Interviewer: The target is a TIGR02647 family protein from Methylophaga sp., with this sequence: MQQQKIDQIEVLLQFDPSNTLQGIKIHHSTARDGLVEAAQQLFNNGLITQPDGGYLTDLGHETAEHLHTAIQLMSPAN

The starting antibody Fv is: VH: QVQLQQSRAELARPGASVKMSCKASGYTLTVELIQWVKQRPGQALEWIGYIFIGPGSIKNNQKFKDKATLTADKSSSTAYMQLSSLTSDDSAVYYCARIQIKYGYWGQGTTLTVSS VL: DIVLTQSPAILSVTPGDSVSLSCRASQSIKEHIHWYQQRSHESPRLLITYANIQASGIPSRFSGNGSGTDFTLNINSVETEDFGMYFCQQQAQLPKTFGGGTKLEIK

Predicted complex (target, then binder):
Amino acid sequence: MQQQKIDQIEVLLQFDPSNTLQGIKIHHSTARDGLVEAAQQLFNNGLITQPDGGYLTDLGHETAEHLHTAIQLMSPAN
Amino acid sequence: QVQLQQSRAELARPGASVKMSCKASGYTLTVELIQWVKQRPGQALEWIGYIFIGPGSIKNNQKFKDKATLTADKSSSTAYMQLSSLTSDDSAVYYCARIQIKYGYWGQGTTLTVSS
Amino acid sequence: DIVLTQSPAILSVTPGDSVSLSCRASQSIKEHIHWYQQRSHESPRLLITYANIQASGIPSRFSGNGSGTDFTLNINSVETEDFGMYFCQQQAQLPKTFGGGTKLEIK
């Protein structure tokens, strides 16, 4: 899996998929460059509403739900 | 550039079913979600649901759960909606739409008339 | 379901007037609102997304503001092509819901 995709997943996992009113912001001053670029890519592809975060779109929400489910399924019981 | 072409007007009897289509064409790299909307004459829009064509995920308005069935054909970039057990309340224009942050594409609508 | 209440139901204006259309949500939806125009016998047309983001190809005379429960669509200097119906839509909670609409008509 390419690092760019890993970084995009990391950004998407910062959202709470059960709360569509929650937004995030990736701060250029404190975030590593990989996350800043990943947020831009997610915005360009229509998964988040602003280049530095904002809200999940419908596509972003569906994607984040699948990612959270995948992580949960890979976790040990308990 | 992106176009959503909907199937032609339908005339049906009460109790029948109809299946309408929405074909995406033109240049697009991001046609991912097709939404369906109902509008009865002189009425506001009602959201029926959407289908995520890639993974095939569906979200439905519970009001339409037993009325509308959403499917898609990935190879032809076509979304379908089947309406079952038709009544006069189903007479409306049905739109498909692809709405994403700065842009929205709407089909021309498919008119369904359920005549008694 | 989140109810959107639009007011006024009908707004009669002369071309050149500036107007504001209201949409109120039954609970907070933050900025999760879209605005559409629908001219007679046409498909809806996206105007504003997420309360204040202008859609591609939409004239600058259209703008949106608000957050929480109270939202406004502004049309600065109405043109003859602007007459028709205007709907708000929320997407903060499924099912997505629309307001009842405001008809903008020539005085």
């Amino acid at each position: 899996m390419q690092q760019q995709k890993i970084d995009q997943i990391e950004v998407l996992l910062q959202f709470d998929p059960s709360n569509t009113l929650q937004g995030i912001k990736i701060h250029h001053s404190t975030a590593r460059d990989g996350l800043v670029e990943a947020a831009q890519q997610l915005f360009n592809n229509g998964l988040i509403t602003q280049p530095d975060g904002g809200y999940l779109t419908d596509l972003g929400h569906e994607t984040a739900e699948h990612l959270h489910t995948a992580i949960q399924l890979m976790s040990p019981a308990n | 550039q992106v176009q959503l072409q909907q199937s032609r007007a339908e005339l049906a009897r009460p109790g029948a079913s109809v299946k309408m289509s929405c074909k995406a064409s033109g240049y697009t790299l991001t046609v991912e979600l097709i939404q369906w909307v109902k509008q009865r004459p002189g009425q506001a829009l009602e959201w029926i649901g959407y289908i995520f064509i890639g993974p095939g995920s569906i979200k439905n308005n519970q009001k339409f759960k037993d009325k509308a069935t959403l499917t898609a054909d990935k190879s032809s970039s076509t979304a379908y909606m089947q309406l079952s057990s038709l009544t006069s309340d189903d007479s409306a224009v049905y739109y498909c739409a692809r709405i994403q942050i700065k842009y929205g594409y709407w089909g021309q609508g498919t008119t369904l008339t359920v005549s008694s | 379901d989140i109810v959107l209440t639009q007011s006024p139901a009908i707004l009669s204006v002369t071309p050149g007037d500036s107007v504001s259309l209201s949409c109120r949500a039954s609970q907070s939806i933050k900025e999760h609102i879209h605005w559409y125009q629908q001219r007679s016998h046409e498909s809806p047309r996206l105007l504003i997304t997420y309360a204040n983001i202008q859609a591609s190809g939409i004239p600058s005379r259209f703008s949106g503001n608000g957050s929480g429960t109270d939202f406004t669509l502004n049309i600065n200097s109405v043109e003859t092509e602007d007459f028709g119906m205007y709907f708000c839509q929320q997407q903060a909670q499924l099912p997505k819901t629309f307001g009842g609409g405001t008809k903008l008509e020539i005085k």

Designer: All the structures and binding effects discussed here are computed predictions rather than measurements.

Interviewer: Numbering sequentially along each chain, with H: and L: marking the antibody's heavy and light chains, the first trial puts leucine in place of L:Tyr50. What happens?

Designer: It ranks far worse, so the starting design remains the incumbent. This CDR-L2 tyrosine rests against Thr49 in a target loop. With leucine there is no reliable model of the complex, so I can only infer that the ring matters.

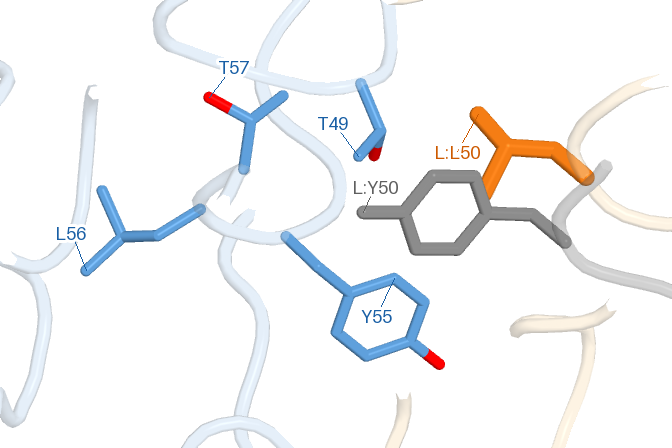
Leucine in place of L:Tyr50, with the old side chain gray, the new one orange, and target Thr49, Tyr55, Leu56 and Thr57 blue. The close-ups each come from a single predicted structure, whose polar contacts are dashed; a bond that most other predictions lack is treated as absent in the text.

Interviewer: What about tryptophan in place of H:Phe52, in CDR-H2?

Designer: Predicted binding is stronger, and this becomes the incumbent. Phenylalanine lies against Leu59 and Glu62 on a target helix. Tryptophan keeps both and reaches Thr63 and His66, so its larger ring probably helps by covering more of that helix.

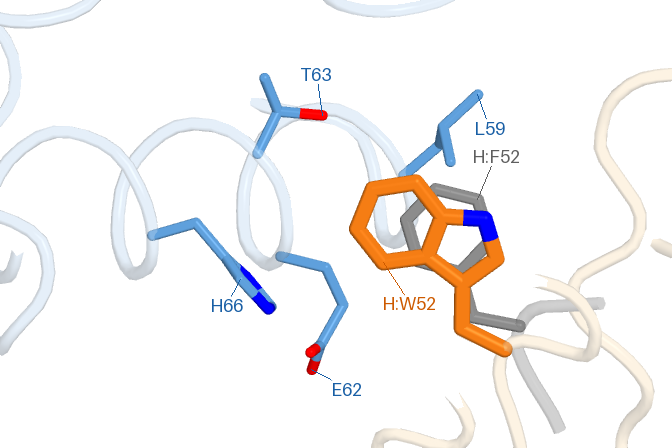
Tryptophan in place of H:Phe52, with target Leu59, Glu62, Thr63 and His66.

Interviewer: And arginine in place of L:Lys96, in CDR-L3?

Designer: That ranks worse, and lysine stays. Both form a salt bridge with target Asp58. The arginine design even adds contacts, from L:Gln91 to Asp58 and from H:Leu33 to target Glu62, so the contacts don't explain the decline.

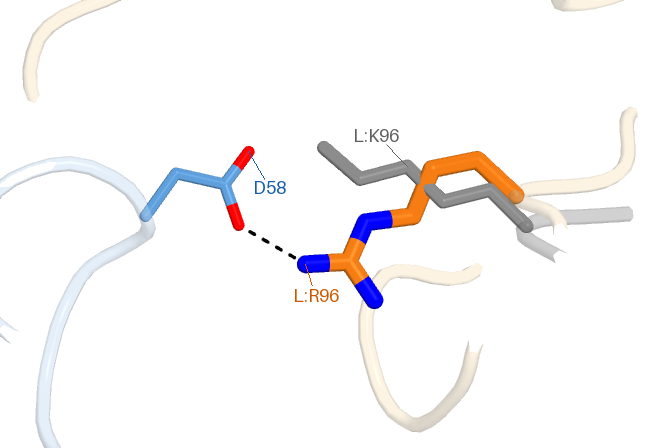
Arginine in place of L:Lys96, with target Asp58.

Interviewer: The next trial puts leucine in place of H:Gly54 and phenylalanine in place of H:Pro55. How does it fare?

Designer: The pair is predicted to be helpful, and both CDR-H2 substitutions are carried forward. Proline only grazes target His66, whereas phenylalanine packs against it, and H:Leu33 gains contact with target Glu62. Position 54 has no consistent partner before or after. Ring against ring is a plausible source of the gain, but neither substitution is tested alone.

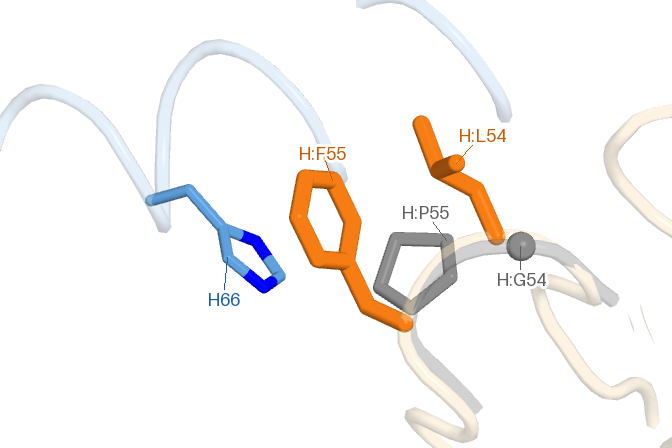
Phenylalanine in place of H:Pro55 and leucine in place of H:Gly54, with target His66.

Interviewer: What does glutamine in place of L:Glu31 do, in CDR-L1?

Designer: It ranks about the same, so the incumbent stands. Glutamate hydrogen-bonds to target Tyr55, while the neutral amide hardly meets it. That bond appears to contribute little.

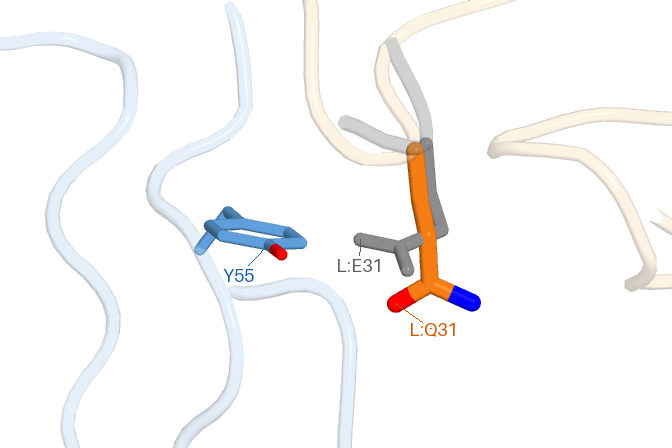
Glutamine in place of L:Glu31, with target Tyr55.

Interviewer: And lysine in place of L:Ile53, in CDR-L2?

Designer: It is predicted to be harmless, but brings no gain and isn't kept. Either side chain only brushes target Thr49 and Gln50, which may be why a charge is tolerated there.

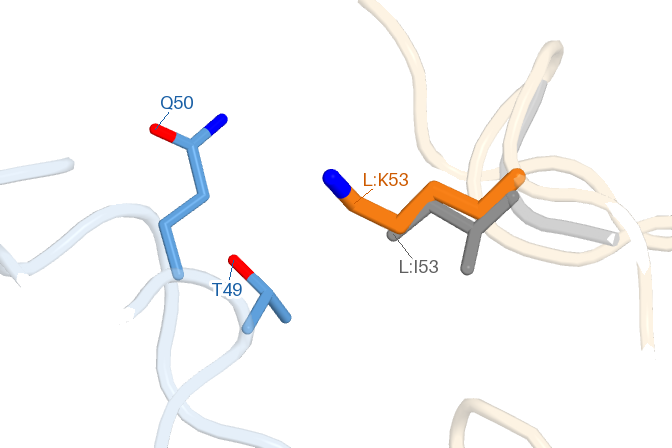
Lysine in place of L:Ile53, with target Thr49 and Gln50.

Interviewer: How about glutamate in place of H:Leu33, in CDR-H1?

Designer: Predicted binding is far weaker, and leucine stays. It nestles against target Asp58, Leu59 and Glu62, whereas the glutamate design has no dependable bound position. Putting a negative charge beside two acidic residues probably causes repulsion, besides sacrificing nonpolar packing.

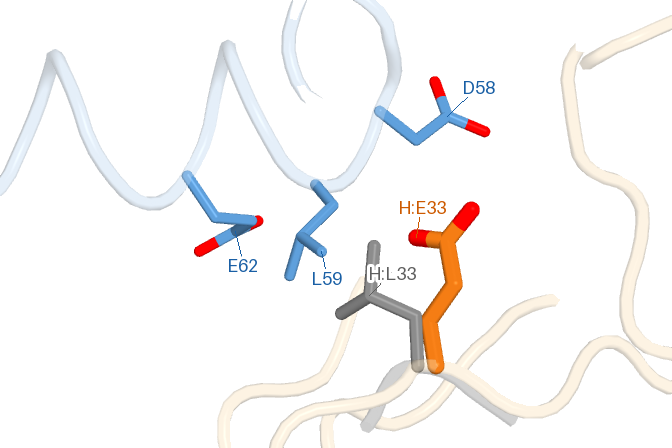
Glutamate in place of H:Leu33, with target Asp58, Leu59 and Glu62.

Interviewer: And proline in place of that same H:Leu33?

Designer: This also ranks far worse and is dropped. Leucine's packing shrinks to a faint touch on target Asp58. H:Gln35 loses its hydrogen bond to Asp58, and H:Tyr50 loses both its bond and its packing with target Glu62. Avoiding charge is apparently not enough: leucine's reach, or the backbone shape it allows, seems to support its neighbours.

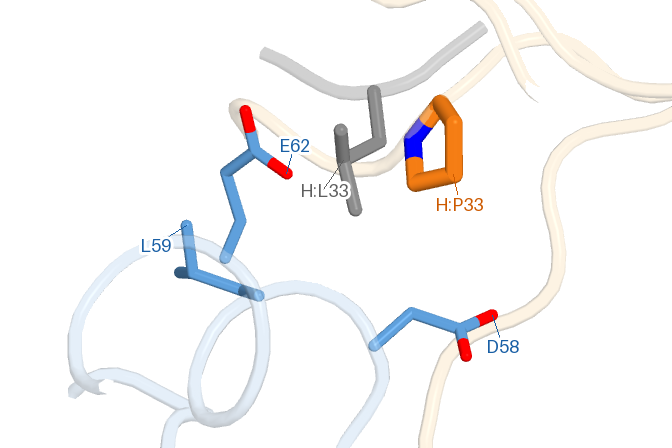
Proline in place of H:Leu33, with target Asp58, Leu59 and Glu62.

Interviewer: What comes of aspartate in place of L:Tyr50?

Designer: It is predicted to be very harmful, so tyrosine remains. The short acid scarcely reaches target Thr49, where the ring packs. Since nonpolar leucine also fares badly, tyrosine's size and shape seem to matter beyond simple hydrophobicity.

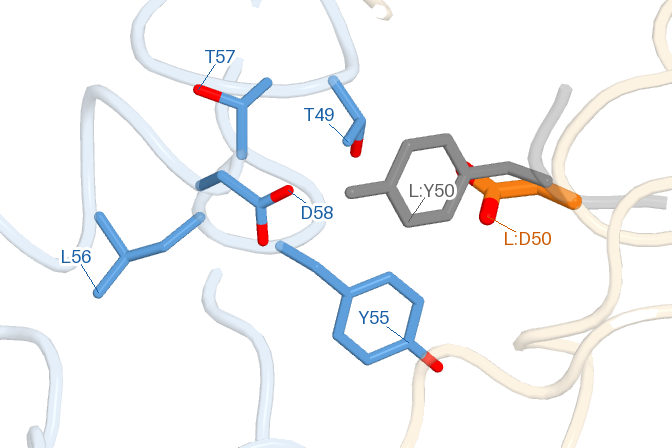
Aspartate in place of L:Tyr50, with target Thr49, Tyr55, Leu56, Thr57 and Asp58.

Interviewer: In CDR-L1, what about isoleucine in place of L:Lys30 with tryptophan in place of L:His32?

Designer: Together they rank far worse, and neither is kept. Lysine hydrogen-bonds to the backbone of target Leu21, and histidine to that of Thr20. The replacements still pack against this loop but make neither bond. Hydrogen bonds also vanish from H:Gln35, L:Glu31 and L:Ala92 to target Asp58, Tyr55 and Thr20, respectively. Packing seems a poor exchange for this polar network, though I can't divide the blame.

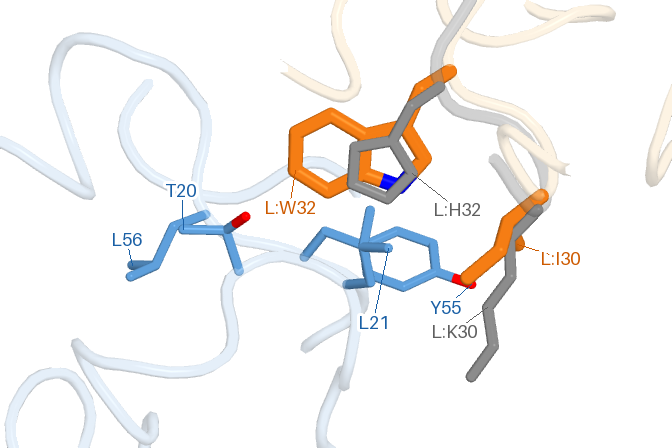
Tryptophan in place of L:His32 and isoleucine in place of L:Lys30, with target Thr20, Leu21, Tyr55 and Leu56.

Interviewer: And leucine in place of H:Ile101, in CDR-H3, with serine in place of L:Gln91, in CDR-L3?

Designer: That design ranks better and takes over as the incumbent. Leucine keeps isoleucine's packing against target Phe43 and Thr49 but leaves Thr57, while serine gives up glutamine's marginal contact with target Asp58. Elsewhere, H:Gln100 and L:Tyr50 gain hydrogen bonds to the target backbone at Asn45 and Leu56, respectively. The pair may help indirectly, by letting neighbours settle into place.

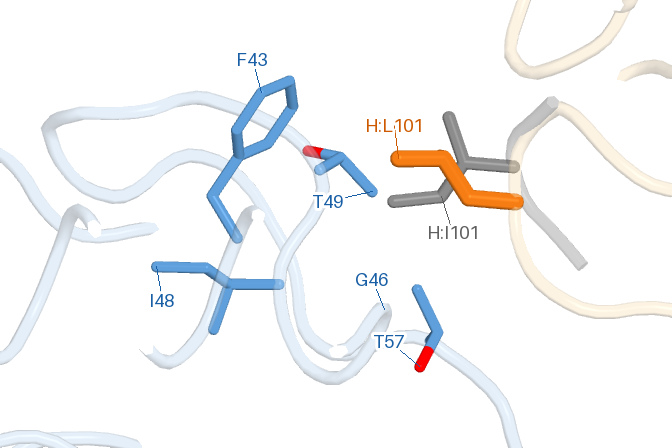
Leucine in place of H:Ile101, with target Phe43, Gly46, Ile48, Thr49 and Thr57.

Interviewer: What happens with leucine in place of both H:Phe55 and L:Ala92?

Designer: Predicted binding is much weaker, so the incumbent holds. Leucine at H:55 still packs against target His66. At L:92, in CDR-L3, it keeps the backbone hydrogen bond to target Thr20 and adds packing with Thr20 and Leu21, while L:His32 loses its contact with Leu21. Crowding at that loop is possible, but this trial doesn't separate the substitutions.

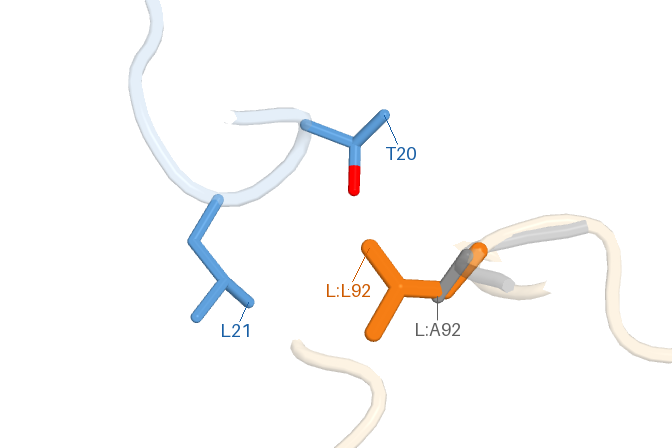
Leucine in place of L:Ala92, with target Thr20 and Leu21.

Interviewer: Suppose leucine in place of H:Phe55 comes with tyrosine in place of L:Lys30?

Designer: The ranking is essentially unchanged, and neither is adopted. Leucine again meets target His66. Tyrosine trades lysine's bond to the target's Leu21 backbone for one to Asn19, and lies against Leu21, Gln22 and Tyr55. L:His32 shifts its backbone bond from target Thr20 to Leu21, which L:Ala92 now touches. Meanwhile H:Trp52 loses target Thr63, and L:Tyr50 its bond to target Leu56. Gains and losses may cancel. This casts suspicion on L:Leu92 in the previous trial, unless tyrosine is masking a cost at H:55.

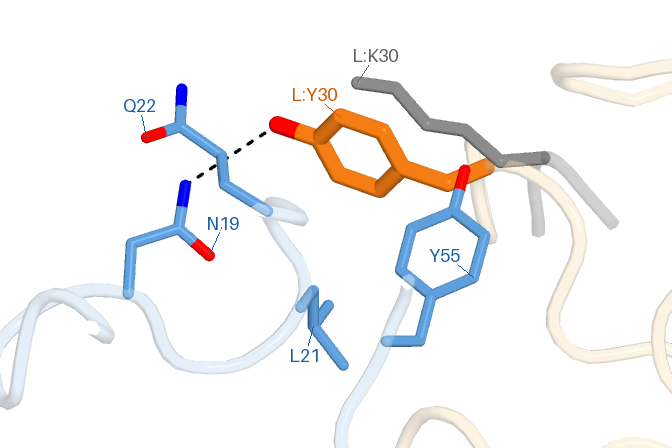
Tyrosine in place of L:Lys30, with target Asn19, Leu21, Gln22 and Tyr55.

Interviewer: How do tryptophan in place of H:Leu101 and asparagine in place of L:Lys96 fare?

Designer: They are predicted to be very harmful together and are discarded. Tryptophan contacts target Phe43 and Thr49 as leucine does, but the short, neutral asparagine loses the salt bridge to target Asp58. That loss is a likely cause, although tryptophan's bulk could also contribute.

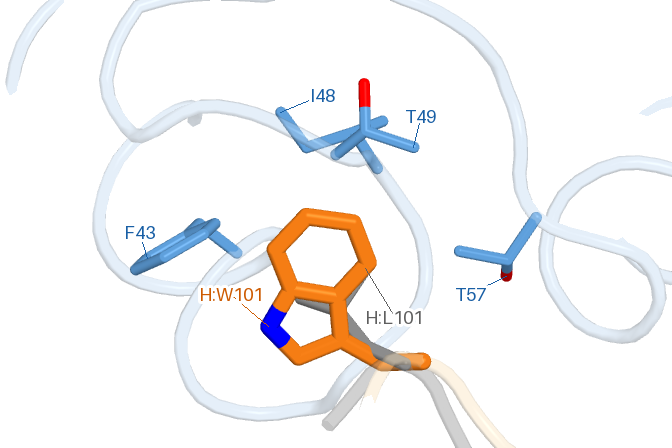
Tryptophan in place of H:Leu101, with target Phe43, Ile48, Thr49 and Thr57.

Interviewer: And arginine in place of H:Tyr50, in CDR-H2, with asparagine in place of L:His32?

Designer: The result ranks far worse, leaving the incumbent in place. Arginine preserves tyrosine's packing against target Asp58 and Glu62, and forms salt bridges with both where tyrosine hydrogen-bonds to Glu62. Asparagine, however, loses histidine's backbone bond and only skims target Thr20, Leu21 and Tyr55. L:Tyr50 also loses its bond to target Leu56. Either the bridges can't offset these losses, or arginine carries a cost of its own.

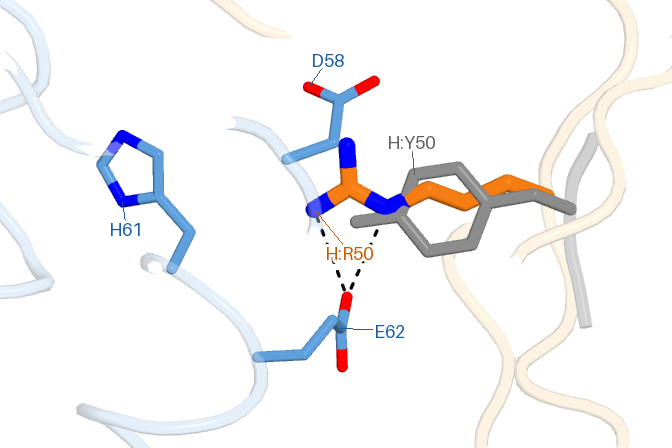
Arginine in place of H:Tyr50, with target Asp58, His61 and Glu62.

Interviewer: What about glutamate in place of H:Ser57, in CDR-H2, with threonine in place of L:Ile29, in CDR-L1?

Designer: Predicted binding is weaker, and both are set aside. Serine sits at the fringe of target Glu62 and His66. Glutamate hydrogen-bonds to His66 but brings its charge close to Glu62. Either residue at L:29 only grazes target Leu21. H:Trp52 loses target Thr63, and the bonds from L:Tyr50 to target Leu56 and L:Ala92 to target Thr20 disappear. Repulsion is a reasonable guess, though threonine may share responsibility.

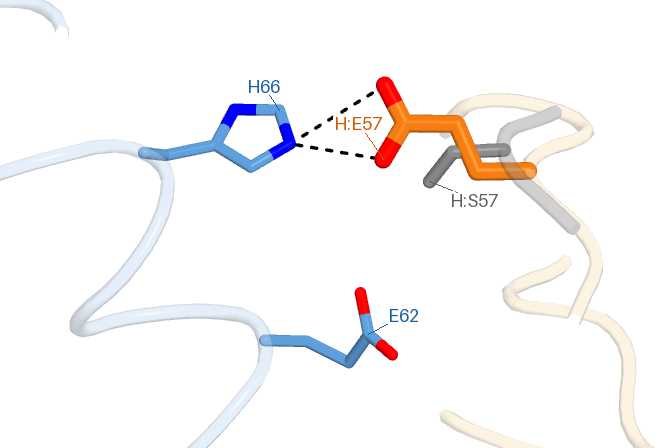
Glutamate in place of H:Ser57, with target Glu62 and His66.

Interviewer: Which design is best overall?

Designer: The incumbent carrying H:Trp52, H:Leu54, H:Phe55, H:Leu101 and L:Ser91. It ranks far better than the start, and its interface is confidently predicted. Its sequence is: VH: QVQLQQSRAELARPGASVKMSCKASGYTLTVELIQWVKQRPGQALEWIGYIWILFGSIKNNQKFKDKATLTADKSSSTAYMQLSSLTSDDSAVYYCARIQLKYGYWGQGTTLTVSS VL: DIVLTQSPAILSVTPGDSVSLSCRASQSIKEHIHWYQQRSHESPRLLITYANIQASGIPSRFSGNGSGTDFTLNINSVETEDFGMYFCQQSAQLPKTFGGGTKLEIK

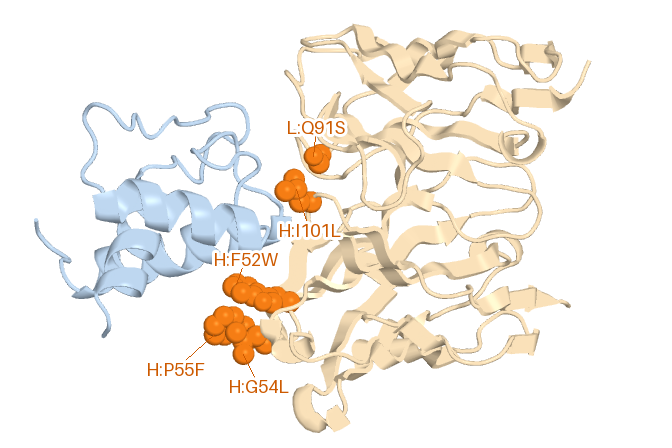
The whole final complex, with the target pale blue, the binder pale orange, and side chains that differ from the start as orange spheres.

Interviewer: So what does this target want from a binder?

Designer: Along the target helix from Asp58 to His66, the predictions favor broad packing bordered by positive charge. That means leucine at H:33 and tryptophan at H:52, with phenylalanine at H:55, though leucine may serve there. L:Lys96 pairs with target Asp58 and H:Lys59 with target Glu62 and Glu65, while H:Gln35 and H:Tyr50 supply hydrogen bonds.

Around target Phe43 and Thr49, they favor tyrosine at L:50 and leucine at H:101, the latter accompanied by serine at L:91, with H:Gln100 bonding to the nearby target backbone. At the target's Thr20 and Leu21 loop, they favor preserving hydrogen bonds, with histidine at L:32 and probably a small residue at L:92. Positions L:31 and L:53, and perhaps L:30, allow some latitude.

They argue against acids facing the acidic helix, proline at H:33, smaller side chains at L:50, and replacing L:Lys96, even with arginine. Extra packing or salt bridges are no assurance of stronger predicted binding when existing hydrogen bonds are lost along the way.